A binder for this bacterial 4Fe-4S ferredoxin-type domain-containing protein faced a mixed surface. Nonpolar side chains and cysteine-bearing loops lay among arginine, lysine and acidic residues, so the chemical problem was to cover the greasy parts without stripping water from charges that had no partner.

The target sequence: MTLPEGEVEVAEGKAFRIEIRRDRCKACEICVEFCPKNVFEPDELGRPIPKRVDDCIGCGTCELRCPDFAIEIKSKECHDVD

The starting design, a 79-residue minibinder: SNDRMIDLIDKTLDKLFEMVEEEGKGERAAEIKEKGKRNIAFNKDELKELKKTATPKQKKKIDKLLKKADKIEAKVDAL

The two are predicted to dock like this:
């Protein structure tokens, strides 16, 4: 499925892909506050910018904690290792 | 600190309640039911853990939040 440009923030790292639905995000900064690896920084509106996606450990905490269900973490299991 | 964590969980539950009220009867109902239950369970577990080291004032707020979480959970289960 292809989402319109500007509605989804996508960060693709070596192990994980982070997708943020900007149309759902209410800029609460909960994910920024709780990420154990500090993957996110807030933008001017408080929305998460996945600046350090390669530091993501796939814990899923941001996905679980987001009350708007705006964040999705997808594993990229060894596709890029070959 | 415990106070910061309690406040963030309070904020999370308020926003989840708004989501359930605004979109719980729409096309996202099944998603909200599934993900809302996991979110609530996670936050309740965190509140119970925080209670172990909480001051009496913090324990009162945690108990209030646990009741709020139970009310939201009931609404999610009814979707």
């Amino acid at each position: 499925m292809t989402l319109p440009e500007g509605e989804v923030e996508v960060a693709e790292g070596k192990a994980f892909r982070i997708e943020i639905r900007r149309d759902r995000c209410k800029a609460c900064e909960i994910c920024v506050e709780f990420c154990p690896k500090n993957v996110f920084e807030p933008d001017e509106l408080g929305r998460p910018i996945p600046k350090r996606v390669d530091d993501c450990i796939g814990c899923g905490t941001c996905e679980l904690r987001c009350p708007d269900f705006a964040i999705e973490i997808k594993s990229k299991e060894c596709h890029d290792v070959d | 600190s415990n106070d910061r964590m309690i406040d963030l969980i309070d904020k999370t539950l308020d926003k989840l309640f708004e989501m359930v009220e605004e979109e719980g009867k729409g096309e996202r109902a099944a998603e909200i039911k599934e993900k809302g239950k996991r979110n609530i369970a996670f936050n309740k577990d965190e509140l119970k853990e925080l209670k172990k080291t909480a001051t009496p004032k913090q324990k009162k707020k945690i108990d209030k939040l646990l009741k709020k979480a139970d009310k939201i959970e009931a609404k999610v289960d009814a979707l």

All structures and effects on binding described here were computed predictions, and none was measured at the bench.

At the start, the binder's first helix ran from target Glu33 and Phe34, past Cys28 and Ile30, to the loop carrying Pro67, Asp68 and Phe69. Its second helix faced target Arg24, Phe69, Leu64 and Arg65. Each variant was made from, and compared with, the best design up to that point, called the parent sequence. Mutations always refer to the binder.

## Variant 1: Met19Val/Ile40Val

Met19, in the first helix, rested against target Asp68, while Ile40, in the second, had no lasting contact with the target. I'd call Met19Val/Ile40Val a predicted winner for binding, and both mutations were carried forward. Val19 still met Asp68, Val40 stayed out of the interface, and binder Ile32 drew back from target Phe69. A shorter side chain may have kept the Asp68 contact with less flexibility to lose, but the contacts did not explain the gain, and neither mutation could be credited alone.

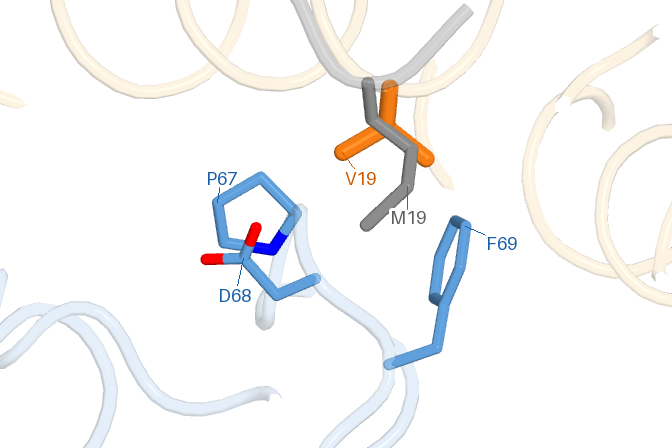
Met19Val beside target Pro67, Asp68 and Phe69, with the old side chain gray, the new one orange and the target residues blue. These views use one predicted model apiece and draw its polar contacts as dashes; a bond that most other predictions lack is treated as absent in the text.

## Variant 2: Lys35Phe

Lys35, in the second helix, lay against target Phe69. Basically, Lys35Phe pushed predicted binding downward, and it was dropped. The variant could not be placed reliably on the target. Pairing aromatic rings can be favorable, but this spot may have suited lysine's slender, flexible chain, which can lie along a ring while leaving its charge in water.

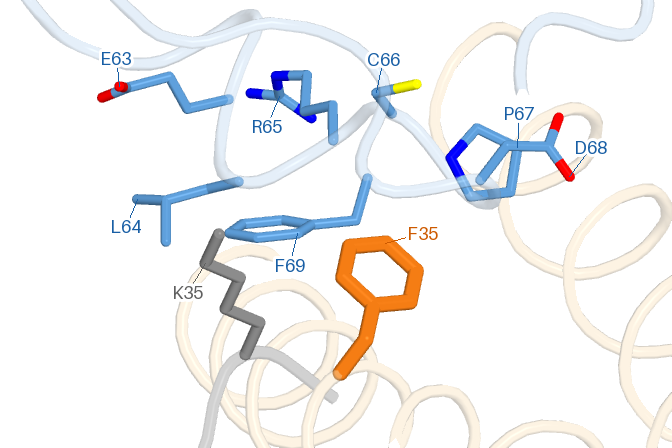
Lys35Phe with the target stretch from Glu63 to Phe69.

## Variant 3: Lys11Glu

Lys11, in the first helix, leaned on target Cys28 and hydrogen-bonded to its backbone. Lys11Glu seemed to leave modelled affinity intact, and the parent sequence stayed. Glu11 only grazed Cys28, and the hydrogen bond was gone. That bond was probably worth little, as is common where water can replace a partner.

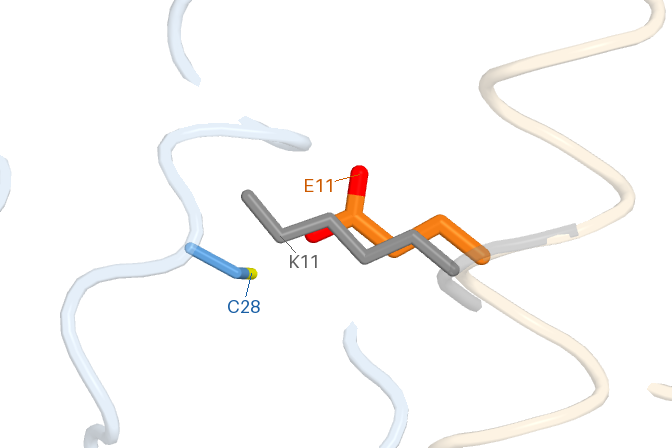
Lys11Glu next to target Cys28.

## Variant 4: Arg38Lys/Phe42Met

In the second helix, Arg38 brushed target Leu64, and Phe42 covered Leu64 and Arg65. For this binder, Arg38Lys/Phe42Met was predicted to be binding-neutral, and it was not adopted. Lys38 settled against Leu64, and Met42 kept the ring's partners. This suggested that a flexible nonpolar chain could stand in for phenylalanine, although the mutations might have offset each other.

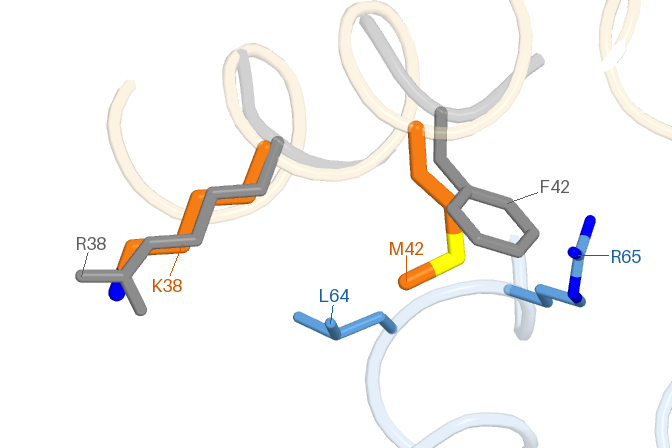
Arg38Lys/Phe42Met with target Leu64 and Arg65.

## Variant 5: Phe42Trp

Phe42, lying over target Leu64 and Arg65, was next changed alone. With Phe42Trp included, the binder was expected to underperform the parent sequence by a wide margin, so phenylalanine stayed. No dependable bound arrangement emerged. Since methionine had been tolerated, the likeliest reading was that the fused rings of tryptophan were too bulky for the space.

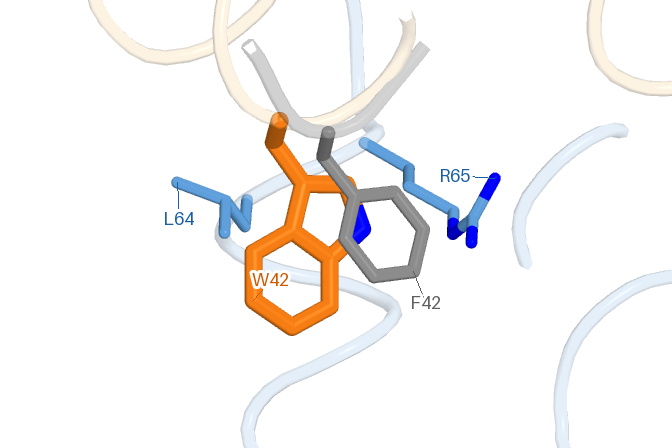
Phe42Trp with target Leu64 and Arg65.

## Variant 6: Ile32Met/Glu46Gln

Toward opposite ends of the second helix's contact face, Ile32 skimmed target Phe69 and Glu46 formed a salt bridge with target Arg65. The Ile32Met/Glu46Gln mutant was predicted to bind far less avidly than the parent sequence and was set aside. Its placement was too uncertain to assign contacts. Glutamine has glutamate's shape without its charge, so losing the attraction to Arg65 was a plausible cause, though Met32 may have contributed.

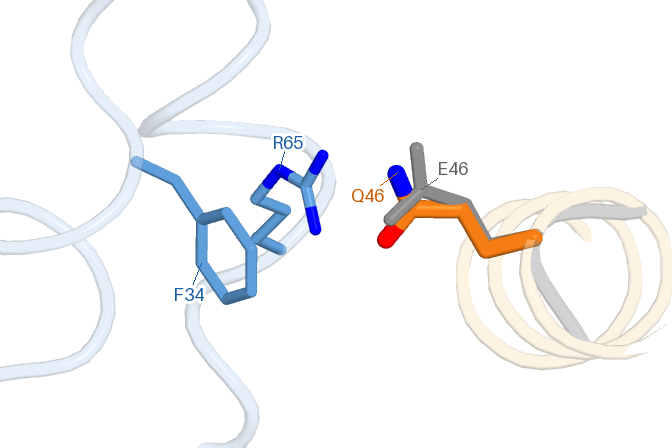
Glu46Gln, laid onto the parent's pose, with target Phe34 and Arg65.

## Variant 7: Glu31Asp/Lys35Arg

Glu31, in the second helix, made a salt bridge with target Arg24, and Lys35 lay along target Phe69. I'd call Glu31Asp/Lys35Arg a loser for predicted binding, and it was not kept. The binder's position on the target became uncertain. Both mutations preserved charge, which pointed to geometry: aspartate might have fallen short of Arg24, or arginine's broad head might have fitted poorly beside Phe69.

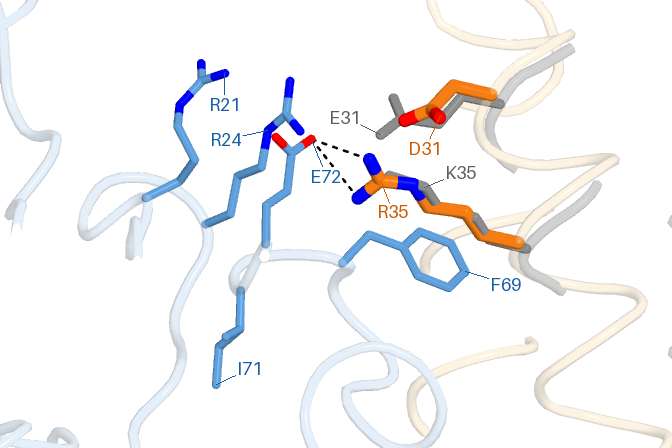
Glu31Asp/Lys35Arg with target Arg21, Arg24, Phe69, Ile71 and Glu72.

## Variant 8: Gly36Tyr/Asn39Trp

In the second helix, Gly36 just reached target Phe69, while Asn39 touched that ring and hydrogen-bonded to the backbone of target Leu64 and Arg65. Basically, Gly36Tyr/Asn39Trp sent computed binding sharply downward, and the pair was discarded. No trustworthy complex was obtained. Large rings placed where the helix passed close to the target probably caused crowding, though either could have been responsible.

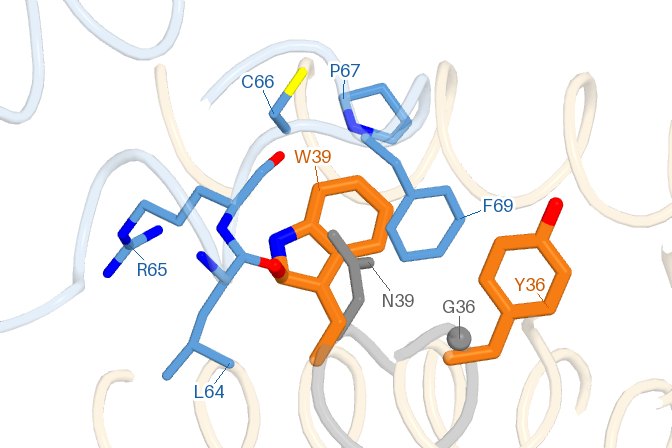
Gly36Tyr/Asn39Trp with target Leu64 through Pro67, and Phe69.

## Variant 9: Arg28Ser/Lys35Val

Binder Arg28, in the loop between the first two helices, touched target Arg24 despite their like charges, and Lys35 met target Phe69. Arg28Ser/Lys35Val seemed to diminish predicted affinity greatly, leaving the parent sequence in place. The new contacts could not be established. Any relief of repulsion was apparently outweighed, perhaps because both replacements were short, or because branched valine sits less comfortably in a helix than lysine.

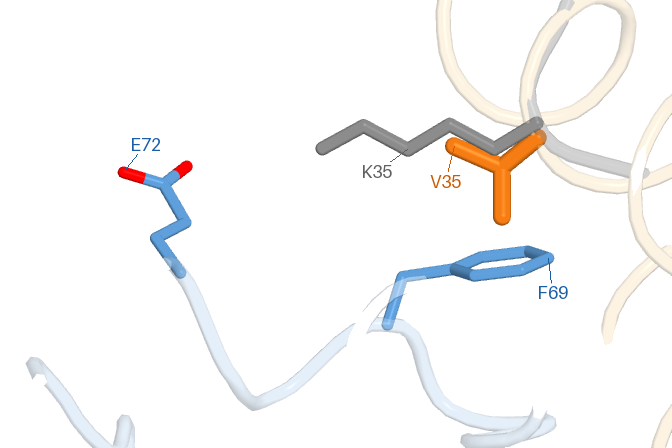
Lys35Val, superimposed on the parent's pose, with target Phe69 and Glu72.

## Variant 10: Leu16Phe/Glu46Lys

Leu16, in the first helix, pressed against target Phe69, and Glu46 paired with target Arg65. For this binder, Leu16Phe/Glu46Lys severely hindered modelled binding and was rejected. The variant had no well-defined position on the target. Lys46 would have put a positive charge where Arg65 had found a negative one, and Phe16 may also have crowded Phe69.

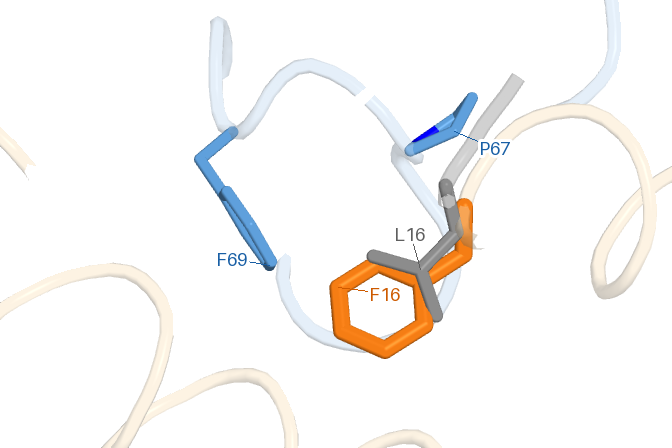
Leu16Phe with target Pro67 and Phe69.

## Variant 11: Phe17Leu/Asn39Leu

Phe17, in the first helix, made no consistent target contact, whereas Asn39 bonded to the backbone of target Leu64 and Arg65 and touched Phe69. With Phe17Leu/Asn39Leu included, the binder was expected to outbind the parent sequence, and it became the new parent. Leu39 gave up the hydrogen bonds and nestled against target Arg65, Pro67 and Phe69. Elsewhere, binder Glu22 gained a salt bridge with target Lys26. Burying nonpolar surface may have repaid more than the polar bonds had, though an indirect effect of Leu17 could not be excluded.

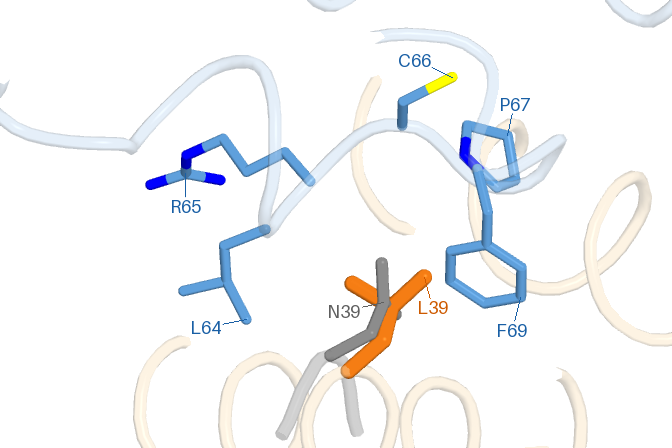
Asn39Leu with target Leu64 through Pro67, and Phe69.

## Variant 12: Gly36Ile/Glu46Tyr

Gly36 still sat at the edge of target Phe69, and Glu46 still bridged to target Arg65. The Gly36Ile/Glu46Tyr mutant was predicted to bind much less avidly than the parent sequence and went no further. Its docking was too doubtful to interpret. Two earlier suspicions applied but could not be separated: a bulky side chain filled the space left by glycine, and Arg65 lost its countercharge.

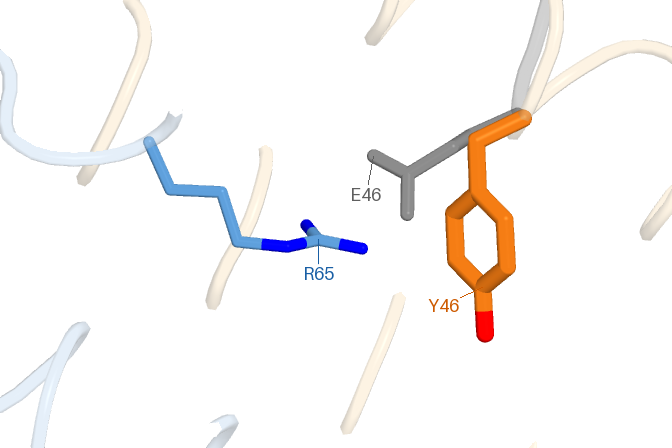
Glu46Tyr, overlaid on the parent's pose, with target Arg65.

## Variant 13: Lys15Tyr

Lys15, in the first helix, touched target Pro67. I'd call Lys15Tyr a big winner for predicted binding, and it entered the parent sequence. Tyr15 kept Pro67 and also reached target Lys26 and Cys28, although binder Thr12 lost its contact with target Ile30. The broad, rigid ring probably helped by spanning both target loops. Because this mutation came alone, the gain could be assigned to it.

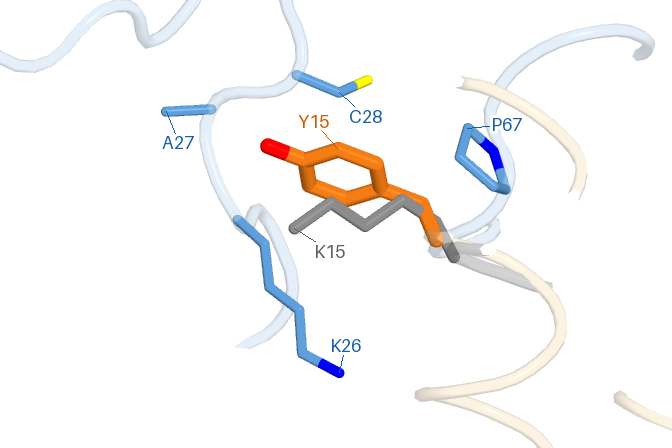
Lys15Tyr with target Lys26, Ala27, Cys28 and Pro67.

## Variant 14: Tyr15Lys/Val19His

Tyr15 lay across target Lys26, Cys28 and Pro67, with Val19 one turn along against target Asp68. Basically, Tyr15Lys/Val19His drove predicted binding steeply downward, and neither mutation was retained. Lys15 held only Pro67, and His19 scarcely reached Pro67 and Asp68. Binder Leu16 left Phe69, Glu22 lost its salt bridge, and Arg28 lost a hydrogen bond it had been making to the Asp68 backbone. Binder Lys35 also came near the like charge of target Arg24. Removing tyrosine probably explained much of the decline, leaving histidine's share unknown.

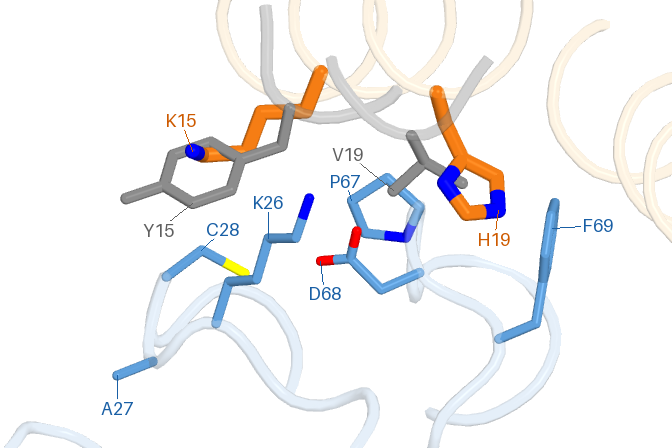
Tyr15Lys/Val19His with target Lys26 through Cys28 and Pro67 through Phe69.

## Variant 15: Arg28Val/Phe42Tyr

Binder Arg28 touched target Arg24 and bonded to the Asp68 backbone, while Phe42 covered target Leu64 and Arg65. Arg28Val/Phe42Tyr seemed to diminish computed affinity, so the parent sequence stood. Tyr42 kept the packing and added a hydrogen bond to Arg65, but Val28 hardly reached Arg24 and no longer bonded to Asp68. The loop's losses may have outweighed the new bond, or the hydroxyl may have carried a cost of its own.

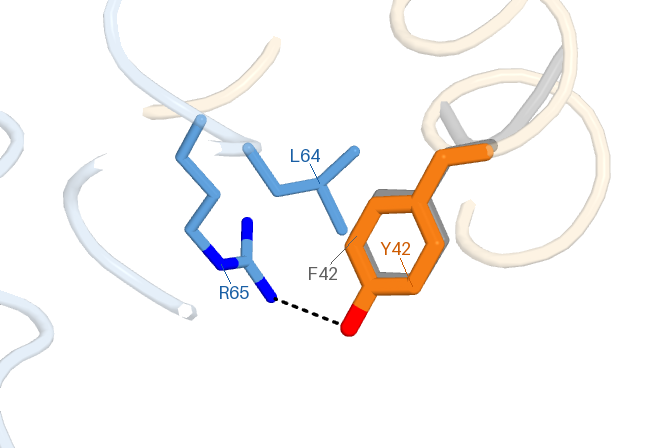
Phe42Tyr with target Leu64 and Arg65.

## Variant 16: Glu18Ile/Leu39Ala

Glu18, in the first helix, made glancing contact with target Lys26, and Leu39 sat against target Arg65, Pro67 and Phe69. For this binder, Glu18Ile/Leu39Ala was predicted to hinder binding greatly, and it was dropped. Ile18 remained marginal, while Ala39 kept only Phe69. The missing leucine bulk was the likelier cause, although it was not tested separately.

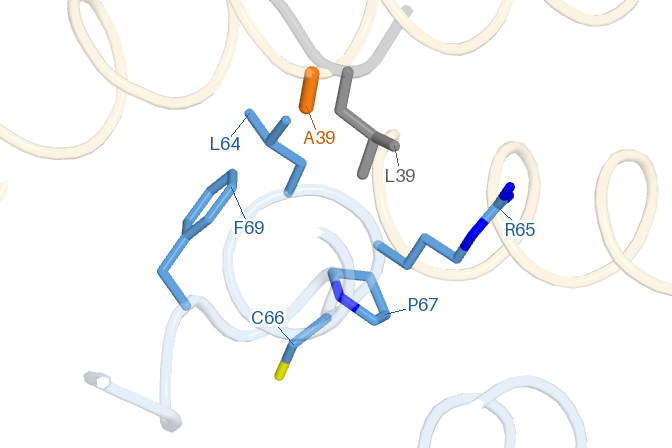
Leu39Ala with target Leu64 through Pro67, and Phe69.

## Variant 17: Arg4Lys

Arg4, early in the first helix, formed a salt bridge with target Glu33. With Arg4Lys included, modelled binding tracked the parent sequence closely, and arginine was retained. Lys4 made the same bridge, suggesting that either positive side chain could serve.

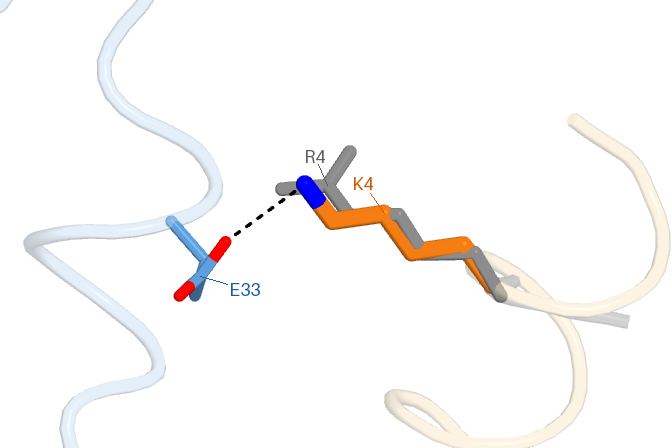
Arg4Lys with target Glu33.

## What the predictions favored

The best design overall was variant 13, which carried Lys15Tyr/Phe17Leu/Met19Val/Asn39Leu/Ile40Val. It was predicted to bind far better than the starting design, with a confidently modelled interface.

Its sequence: SNDRMIDLIDKTLDYLLEVVEEEGKGERAAEIKEKGKRLVAFNKDELKELKKTATPKQKKKIDKLLKKADKIEAKVDAL

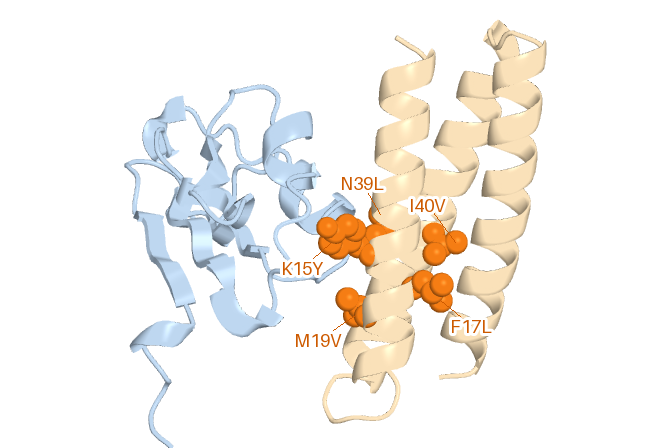
The final complex, with the target pale blue, the binder pale orange and side chains that differ from the start as orange spheres.

The predictions favored close-fitting cover around target Pro67 and Phe69. The clearest case was tyrosine at binder position 15, spanning target Lys26, Cys28 and Pro67. Paired mutations supported a medium-sized nonpolar residue such as leucine at 39, and compact valine at 19. Position 42 accepted phenylalanine or, alongside Lys38, methionine over target Leu64 and Arg65. Binder Leu16 and Lys35 lay against Phe69, and every variant replacing either fared worse. Binder Met5 and Leu8 covered target Phe34 but were never varied.

Around this core, the favored design answered the target's charges: binder Glu46 met Arg65, Glu31 met Arg24, Glu22 met Lys26, and a positive residue at 4 met Glu33. It also kept the long Arg28, which reached the target's Asp68 backbone despite a like charge nearby.

The predictions argued directly against tryptophan at 42 and phenylalanine at 35. With less certainty, because those mutations came in pairs, they also disfavored bulky replacements for Gly36, alanine or tryptophan at 39, shorter side chains at 28 or 31, and removal of the negative charge at 46.